Biochemist: Which surface does the nanobody cover on our target, a cupin-superfamily mannose-6-phosphate isomerase from Bacillota?

Target: MKINNIFDITGTKFPAGRLTRVMVGPGAPIEAEGFVMGYVTIFPQGSVPLHLHHQEEVYVILRGNGKIHVNDETADIKAGDYIYIDSDSTHLLENTSNEDMIMLFCYSPKGIVEHWQEELEGK

Starting nanobody: EVQLVESGGGLVQPGRSLTLSCAASGSISSIPIMGWYRQAPGKQRELVAAIAGDQTYYADSVKGRFTISRDNAKNSIYLQMNSLRPEDTALYYCARPVPRSRPGGYWGQGTQVTVSS

The predicted pose of the binder on its target:
């Protein structure tokens, strides 16, 4: 059994206006065989920018309101909503409010998130 | 529904440029994500570029060479392809991205791009 606390993770602040704390995954405080999990604070008007990957993913909205775009679908989302994002789906999450959004993600299979490094460098 | 028609393909030499166009039969201003896909012979169709508002996505194989743009007033999506390579040879489609649960959805005839000496 391994126990860590989310708030002991420094995290990475992205130019798109979010702070991502990877809890489980490669180089995270806990490594798992099959999946990656993170805790994301999306600042007012911040986002998880448009991207896709082969991993299937779930977002769980723990606090706040915003918009999610997955492929040809768009929805307003709020605390308590969870969103399944199929493999190879284009997706974009926006915090359209003046308060922080808190989102938990889980994706599988595990992998390196190389687009995060490019995003940090300004692309 | 809105129909999408691709054009601007052709035979070009390596290092040259092409601009692909996608004409919609109706308004595209309410469609959140538009994309360009390509399919080479014997390969699966792949997303090459996507645009959502002012945000863009590019596959690693085309970053820095291709530029997607969108003109809602003209109901059109464009793909500027610079520094073309033989491996860019494919049939190119514009589409709304669709979930895997709806395969075979909204594909037009496409426009052929052939890059060869």
């Amino acid at each position: 059994m391994k126990i860590n606390n989310i708030f002991d993770i420094t995290g990475t602040k992205f130019p798109a206006g979010r702070l991502t704390r990877v809890m489980v995954g490669p180089g995270a405080p806990i490594e798992a065989e099959g999946f990656v999990m993170g805790y994301v604070t999306i600042f007012p008007q911040g986002s998880v920018p448009l991207h896709l990957h082969h991993q299937e993913e779930v977002y769980v909205i723990l606090r706040g309101n915003g918009k999610i775009h997955v492929n040809d679908e768009t929805a307003d989302i709020k605390a308590g909503d969870y969103i399944y994002i199929d493999s190879d789906s284009t997706h974009l999450l926006e915090n359209t409010s003046n308060e922080d959004m808190i989102m938990l993600f889980c994706y599988s299979p595990k992998g390196i998130v190389e687009h995060w490094q490019e995003e940090l460098e300004g692309k | 529904e809105v129909q999408l028609v691709e054009s601007g393909g052709g035979l070009v030499q390596p290092g040259r440029s092409l601009t692909l166009s996608c004409a919609a039969s109706g308004s595209i201003s309410s469609i959140p994500i538009m994309g360009w896909y390509r399919q080479a012979p014997g390969k699966q169709r792949e997303l090459v570029a996507a645009i959502a508002g002012d945000q863009t996505y590019y596959a690693d194989s085309v970053k820095g060479r291709f530029t997607i743009s969108r003109d809602n007033a003209k109901n059109s999506i464009y793909l500027q392809m610079n520094s073309l390579r033989p491996e860019d040879t494919a049939l190119y489609y514009c589409a709304r991205p669709v979930p895997r649960s709806r395969p075979g959805g909204y594909w037009g005839q496409g426009t052929q791009v052939t890059v060869s000496s």

Structural biologist: A patch of loops and strands, including target P49 to L52, H69 to D72, S87 and T90, with helical E114 and E118 near the binder's framework. Numbering is sequential along each chain, not by an antibody scheme. All structures and outcomes here are computed predictions, untested by experiment. Each trial modifies the incumbent, the best design so far.

Biochemist: Were the binder to carry I33L and I51V, how would it fare?

Structural biologist: Likely far worse than the start. Binder I33 in CDR1 rests against target L50, H69, N71 and T90, while binder I51 only grazes that leucine. The variant has no reliable placement, so I can't separate the two substitutions.

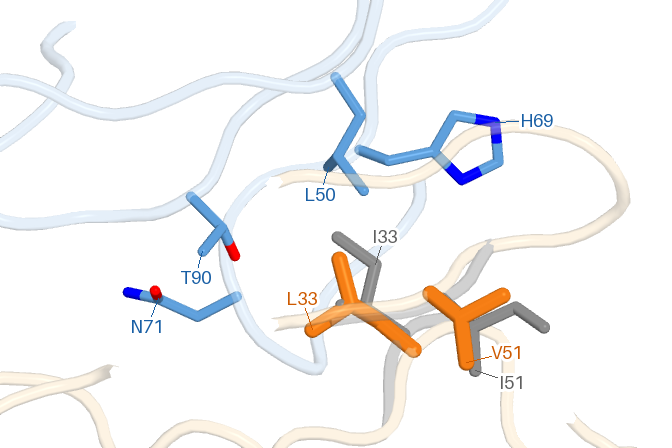
Binder I33L and I51V near target L50, H69, N71 and T90, with old side chains gray, new ones orange and target residues blue. Throughout, dashed lines are the polar contacts of just the one model drawn; the discussion ignores those that don't recur across predictions.

Biochemist: Do A50Y, Q55W and P99L make it a better binder?

Structural biologist: No, a far worse one in the prediction. Binder Q55 lies against target P49 and hydrogen-bonds to the target's L50 backbone; the other two positions make only faint contact. Three larger side chains may crowd the interface, but their arrangement is uncertain.

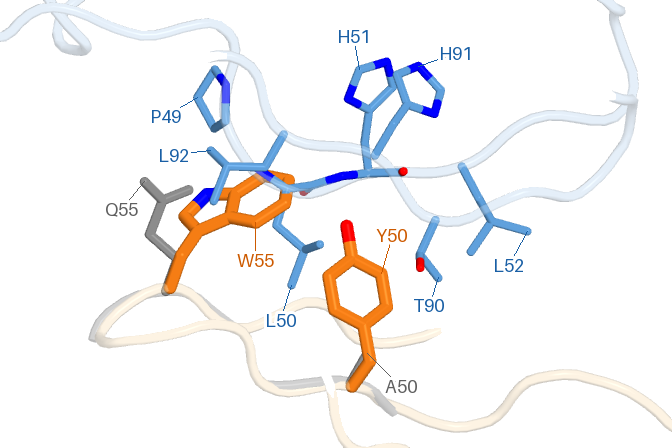
Binder Q55W and A50Y, overlaid on the earlier pose, near target P49 to L52 and T90 to L92.

Biochemist: Tell me plainly whether Y57F with R96L helps or harms.

Structural biologist: It harms predicted binding greatly, leaving no dependable pose. Binder Y57 covers target L50 and L52, and binder R96 meets target D72. Losing either the hydroxyl or a positive charge beside that acid could be responsible.

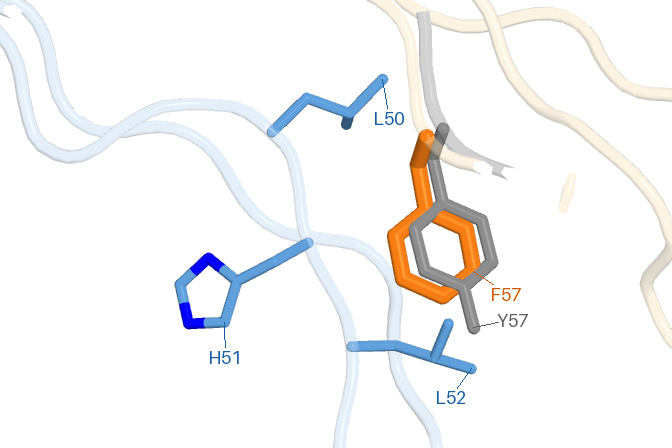
Binder Y57F beside target L50, H51 and L52.

Biochemist: Do I51Y and P97Q make it stickier?

Structural biologist: No, it is modelled as much less sticky, with no settled position. Binder P97 in CDR3 nestles against target N71 and T90 and shares a backbone hydrogen bond with target D72. Proline's rigidity may support that arrangement, though the bulky tyrosine is also a suspect.

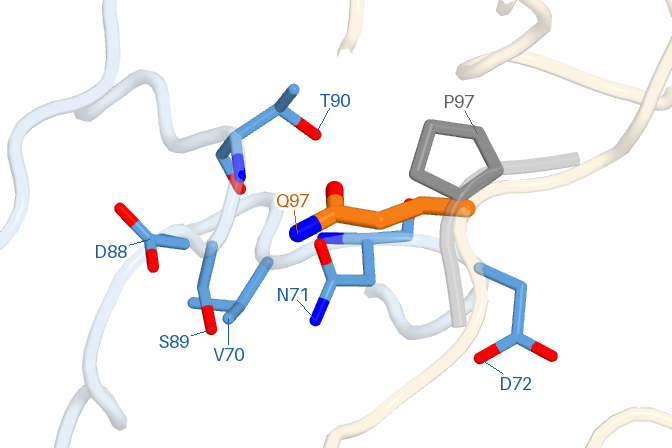
Binder P97Q, overlaid on the earlier pose, near target N71, D72 and T90.

Biochemist: I only have budget for improvements. Does Q55I with R100E qualify?

Structural biologist: It doesn't; expected binding falls sharply. Isoleucine cannot make glutamine's side-chain hydrogen bond, and R100E reverses the charge of a residue bonded to target S87. Either might matter, but the new contacts are unclear.

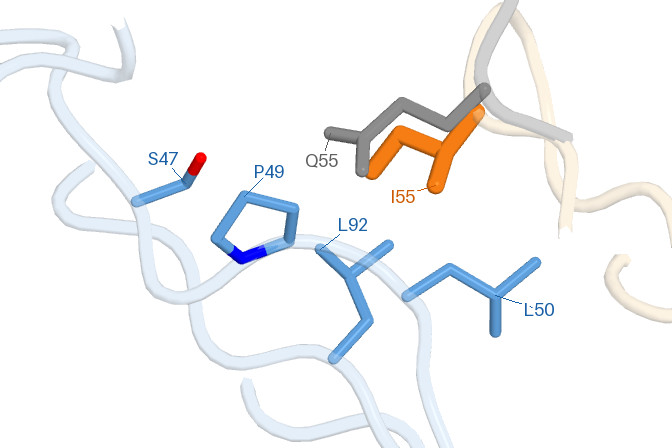
Binder Q55I, overlaid on the earlier pose, near target P49, L50 and L92.

Biochemist: Rate A50S with R100K: helps, hurts, or neutral?

Structural biologist: Hurts badly, by prediction. Binder A50 merely brushes target L50, and lysine keeps arginine's charge. Yet no convincing complex emerges, and the old contacts don't explain so large a loss.

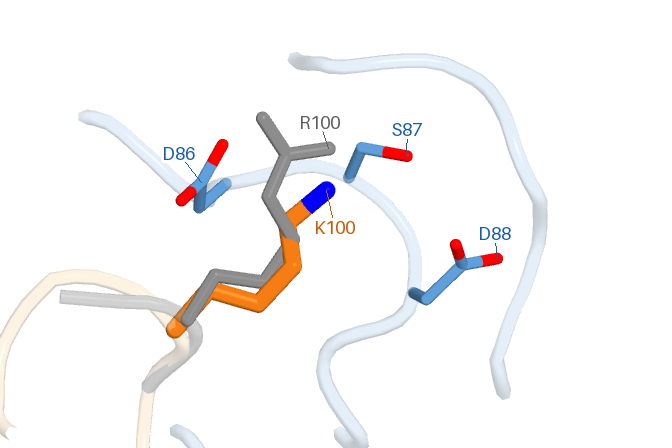
Binder R100K beside target D86, S87 and D88.

Biochemist: How would P32N, Q55F and V98L fare?

Structural biologist: Likely far worse. Binder P32 leans on target H69, and binder V98 skims target N71 and D72. Phenylalanine gives up the side-chain hydrogen bond to target L50, but without a trustworthy pose I can't assign blame.

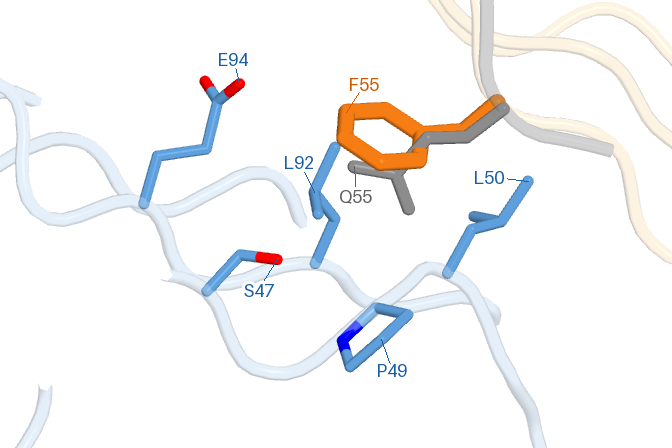
Binder Q55F, overlaid on the earlier pose, near target P49, L50 and L92.

Biochemist: Do A52L, P97H and R102E make a better binder?

Structural biologist: No, a much worse one is predicted, with its placement unresolved. Binder A52 touches target L50, and binder R102 forms a salt bridge with target D72. Glutamate could repel that aspartate, while losing proline may loosen the loop.

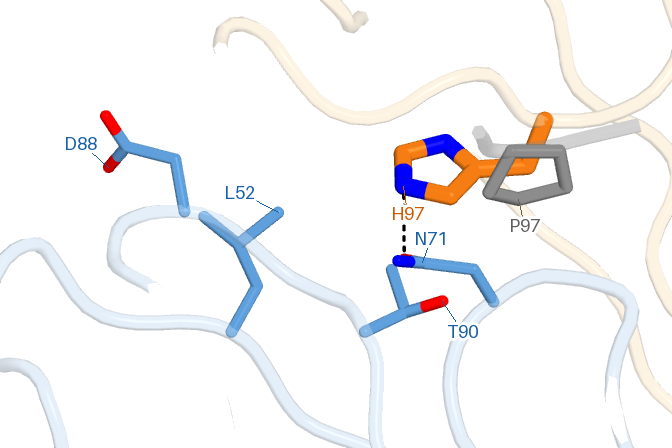
Binder P97H among target L52, N71, D88 and T90.

Biochemist: Do P32H, T56V and R102Y help or harm?

Structural biologist: They harm computed binding severely. Binder T56 hardly reaches the target, so I suspect losing the proline against target H69 or the charge facing target D72. There is no firm pose to decide between them.

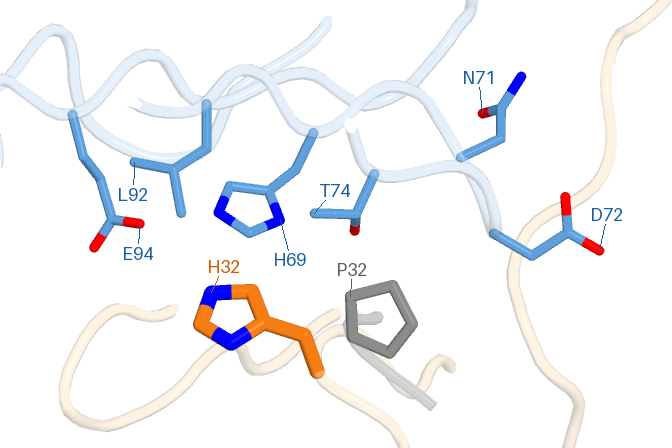
Binder P32H near target H69, D72, T74 and E94.

Biochemist: Do A52L, Q55N and Y57F make it stickier?

Structural biologist: Yes, predicted stickier, and this replaces the start as incumbent. Binder L52 reaches beyond target L50 to H69 and L92. Binder N55 rests on target L50 and L92, without glutamine's hydrogen bond, and binder F57 adds target H51 to the ring's contacts. Binder P32 and I33 shift from target H69 to D72, which gains a salt bridge with binder R96.

Fuller coverage of the target's leucines by CDR2 plausibly helps, though no substitution is isolated. A52L and Y57F also appear in earlier losing combinations, so their partners seem to matter.

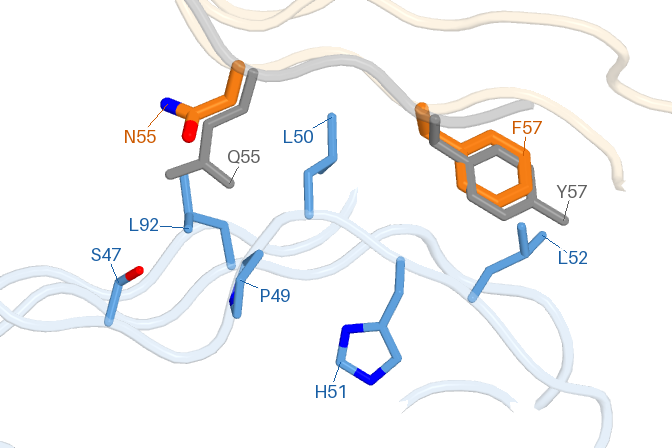
Binder Y57F and Q55N beside target P49 to L52 and L92.

Biochemist: Do G53R, D54S and P103L earn a place in my budget?

Structural biologist: They do; predicted binding rises, and all three carry forward. Binder R53 forms a salt bridge with target E94, where glycine has no lasting contact. The other two positions have no stable partner before or after. Binder N55 gains a hydrogen bond to the target's L50 backbone, while CDR1 loses some packing. The charge pair is a plausible cause, although removing the neighbouring aspartate could contribute.

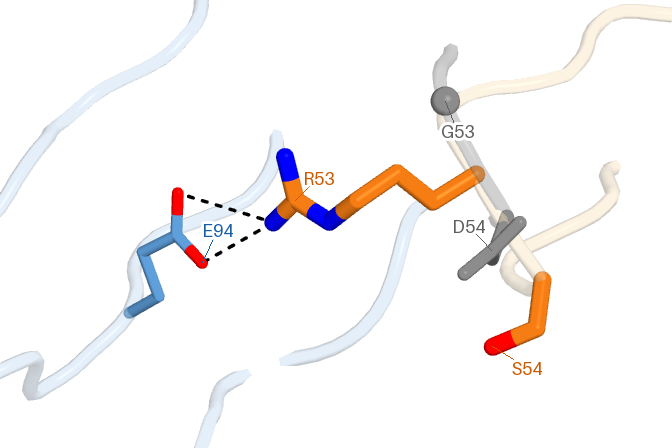
Binder G53R and D54S with target E94.

Biochemist: How do you rate P32E with R100K?

Structural biologist: It helps in the prediction and becomes the incumbent. Binder E32 hydrogen-bonds to target H69, which proline's side chain cannot do, and binder I33 regains target D72. Binder R100, by now paired with target D88, gives way to a lysine that just grazes target S87. The new hydrogen bond may outweigh the lost salt bridge.

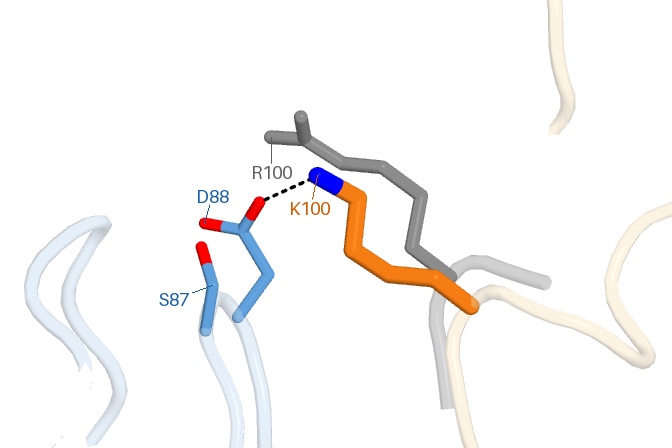
Binder R100K beside target S87 and D88.

Biochemist: How would F57I and K100R fare against that incumbent?

Structural biologist: Likely worse. Binder I57 keeps target L50 and finds T90, but loses target H51 and L52. Binder R100 pairs with target D86, while binder E32 loses its hydrogen bond. I infer that a flat ring spans this loop better than a branched chain.

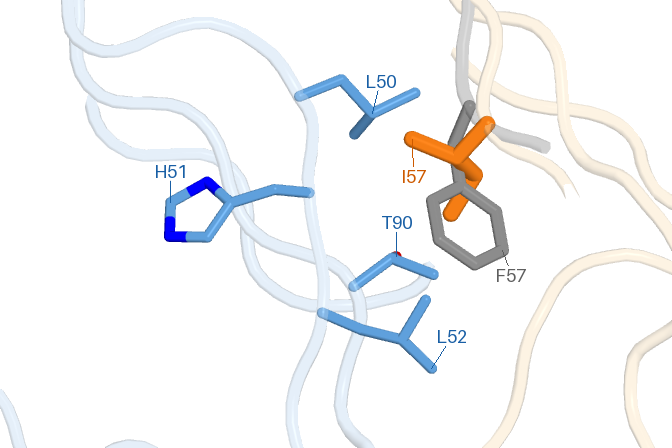
Binder F57I near target L50, H51, L52 and T90.

Biochemist: Do E32I, I33W and P99M improve the binder?

Structural biologist: No, it is predicted to be far worse, with no credible docking. Isoleucine cannot keep the hydrogen bond to target H69, and tryptophan may be too large between target L50 and D72. Binder P99 only brushes target N71, but could still influence loop shape.

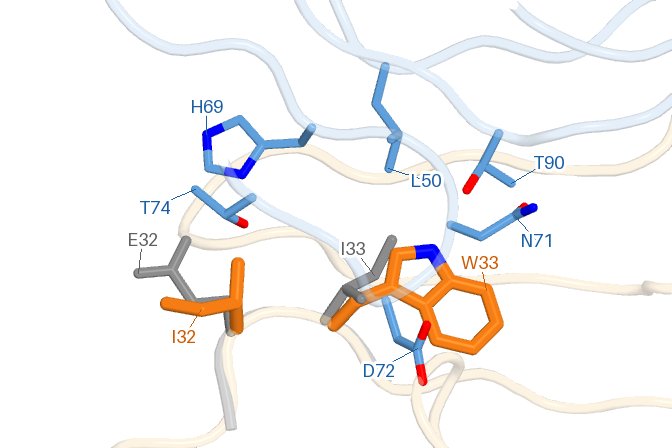
Binder I33W and E32I, overlaid on the earlier pose, near target L50, H69, N71 and D72.

Biochemist: Plainly, do L52A, K100R and S101R help or harm?

Structural biologist: They harm modelled binding greatly. Shrinking binder L52 removes its packing against target H69 and nearly all of it against L92, and binder E32 and N55 lose their hydrogen bonds. Binder R100 pairs with target D88, while binder R101 finds no steady partner. Extra charge apparently cannot cover those losses.

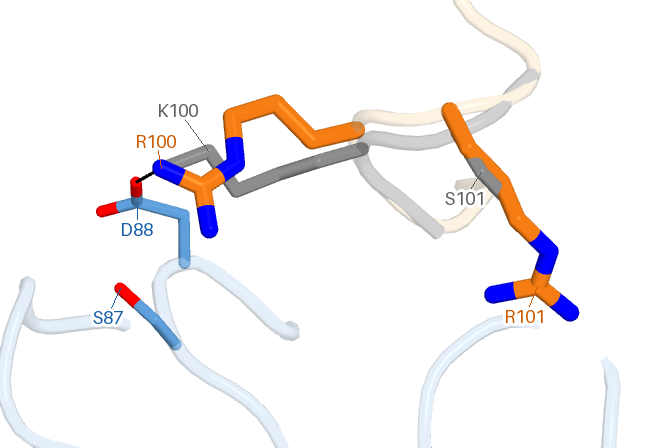
Binder K100R and S101R beside target S87 and D88.

Biochemist: Is it stickier with A50L, P99A and R102K?

Structural biologist: No, it is expected to be far less sticky. The new leucine meets target L50 and T90, and binder position 99 still skims target N71. But lysine drops the salt bridge to target D72, and binder I33 and R96 stop packing there too. Arginine's broad charged group may be needed, or the leucine may displace its neighbours.

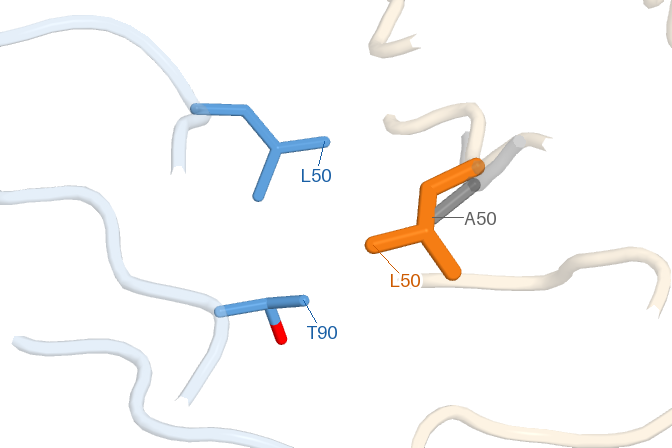
Binder A50L beside target L50 and T90.

Biochemist: Does L52T with N55M qualify for the budget?

Structural biologist: It doesn't; predicted binding drops steeply. Binder T52 touches target L50 instead of H69 and L92. Binder M55 lies against target P49, L50 and L92 but lacks asparagine's bond to the backbone, and binder E32 loses its hydrogen bond too. Added nonpolar contact seems a poor exchange here.

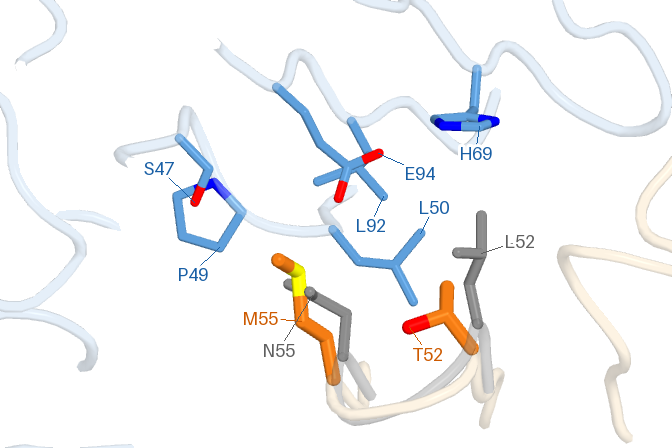
Binder N55M and L52T near target P49, L50, H69 and L92.

Biochemist: Rate E32N, R53K and P99Q.

Structural biologist: They hurt, by prediction. Binder K53 keeps the salt bridge to target E94, and binder Q99 stays marginal at target N71. Binder N32 loses the bond to target H69 and scarcely reaches D72 and T74, making it the likeliest cause, though not an isolated one.

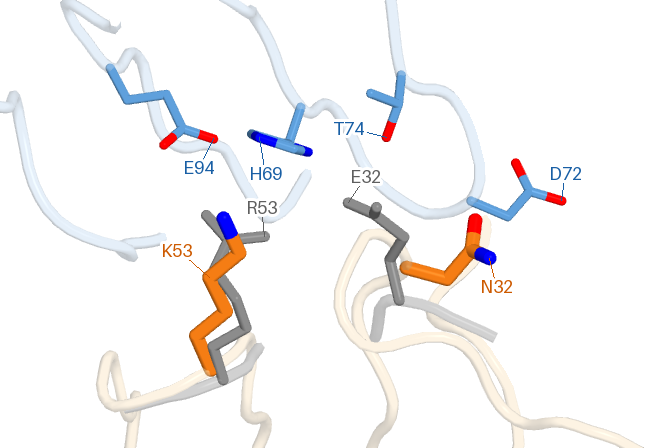
Binder E32N and R53K near target H69, D72, T74 and E94.

Biochemist: Were it to carry I33S, L52Y and N55L, how would it fare?

Structural biologist: Likely far worse. Binder Y52 retains target H69 and L92, and binder S33 trades packing against target L50 for a bond to the N71 backbone. However, the hydrogen bonds to target L50 and H69 disappear, as does binder R102's salt bridge. Those losses probably outweigh the gains.

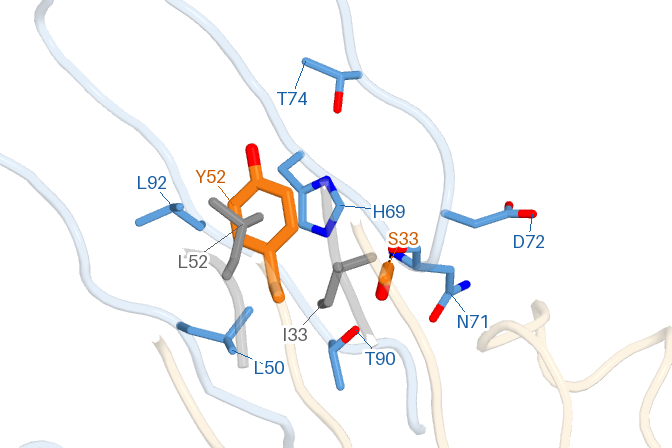
Binder L52Y and I33S near target L50, H69, N71, D72 and L92.

Biochemist: Which design is best overall?

Structural biologist: The incumbent carrying P32E, A52L, G53R, D54S, Q55N, Y57F, R100K and P103L. It is predicted to bind far better than the start, with a confidently modelled interface.

Final nanobody: EVQLVESGGGLVQPGRSLTLSCAASGSISSIEIMGWYRQAPGKQRELVAAILRSNTFYADSVKGRFTISRDNAKNSIYLQMNSLRPEDTALYYCARPVPKSRLGGYWGQGTQVTVSS

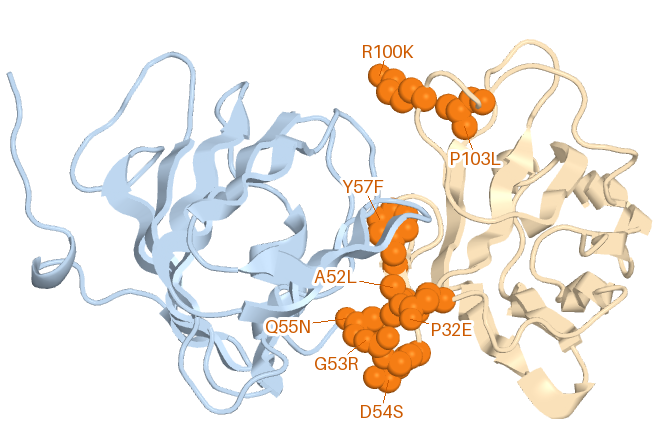
The whole final complex, with the target pale blue, the binder pale orange and side chains that differ from the start as orange spheres.

Biochemist: So what does this target want from a binder?

Structural biologist: The predictions favor a hydrophobic centre bordered by well-placed polar groups. In CDR2, that means leucine at 52 against target H69 and L92, an aromatic ring at 57 across target L50 to L52, asparagine at 55 bonding to the target's L50 backbone, and a positive charge at 53 facing target E94.

In CDR1, they favor glutamate at 32 for target H69 and isoleucine at 33 between target L50 and D72. In CDR3, binder R96, P97 and R102 surround target D72 with packing, a backbone hydrogen bond and a salt bridge. Framework K63 pairs with target E118, while binder D60 sits near like charges on target E114 and E118; no trial tests either position.

The predictions disfavor combinations that shrink binder L52, remove the ring at 57, make 55 nonpolar, or replace binder A50, I33, P97 or R102. A salt bridge from binder position 100 appears dispensable. Because every trial combines substitutions, each of these preferences remains an inference.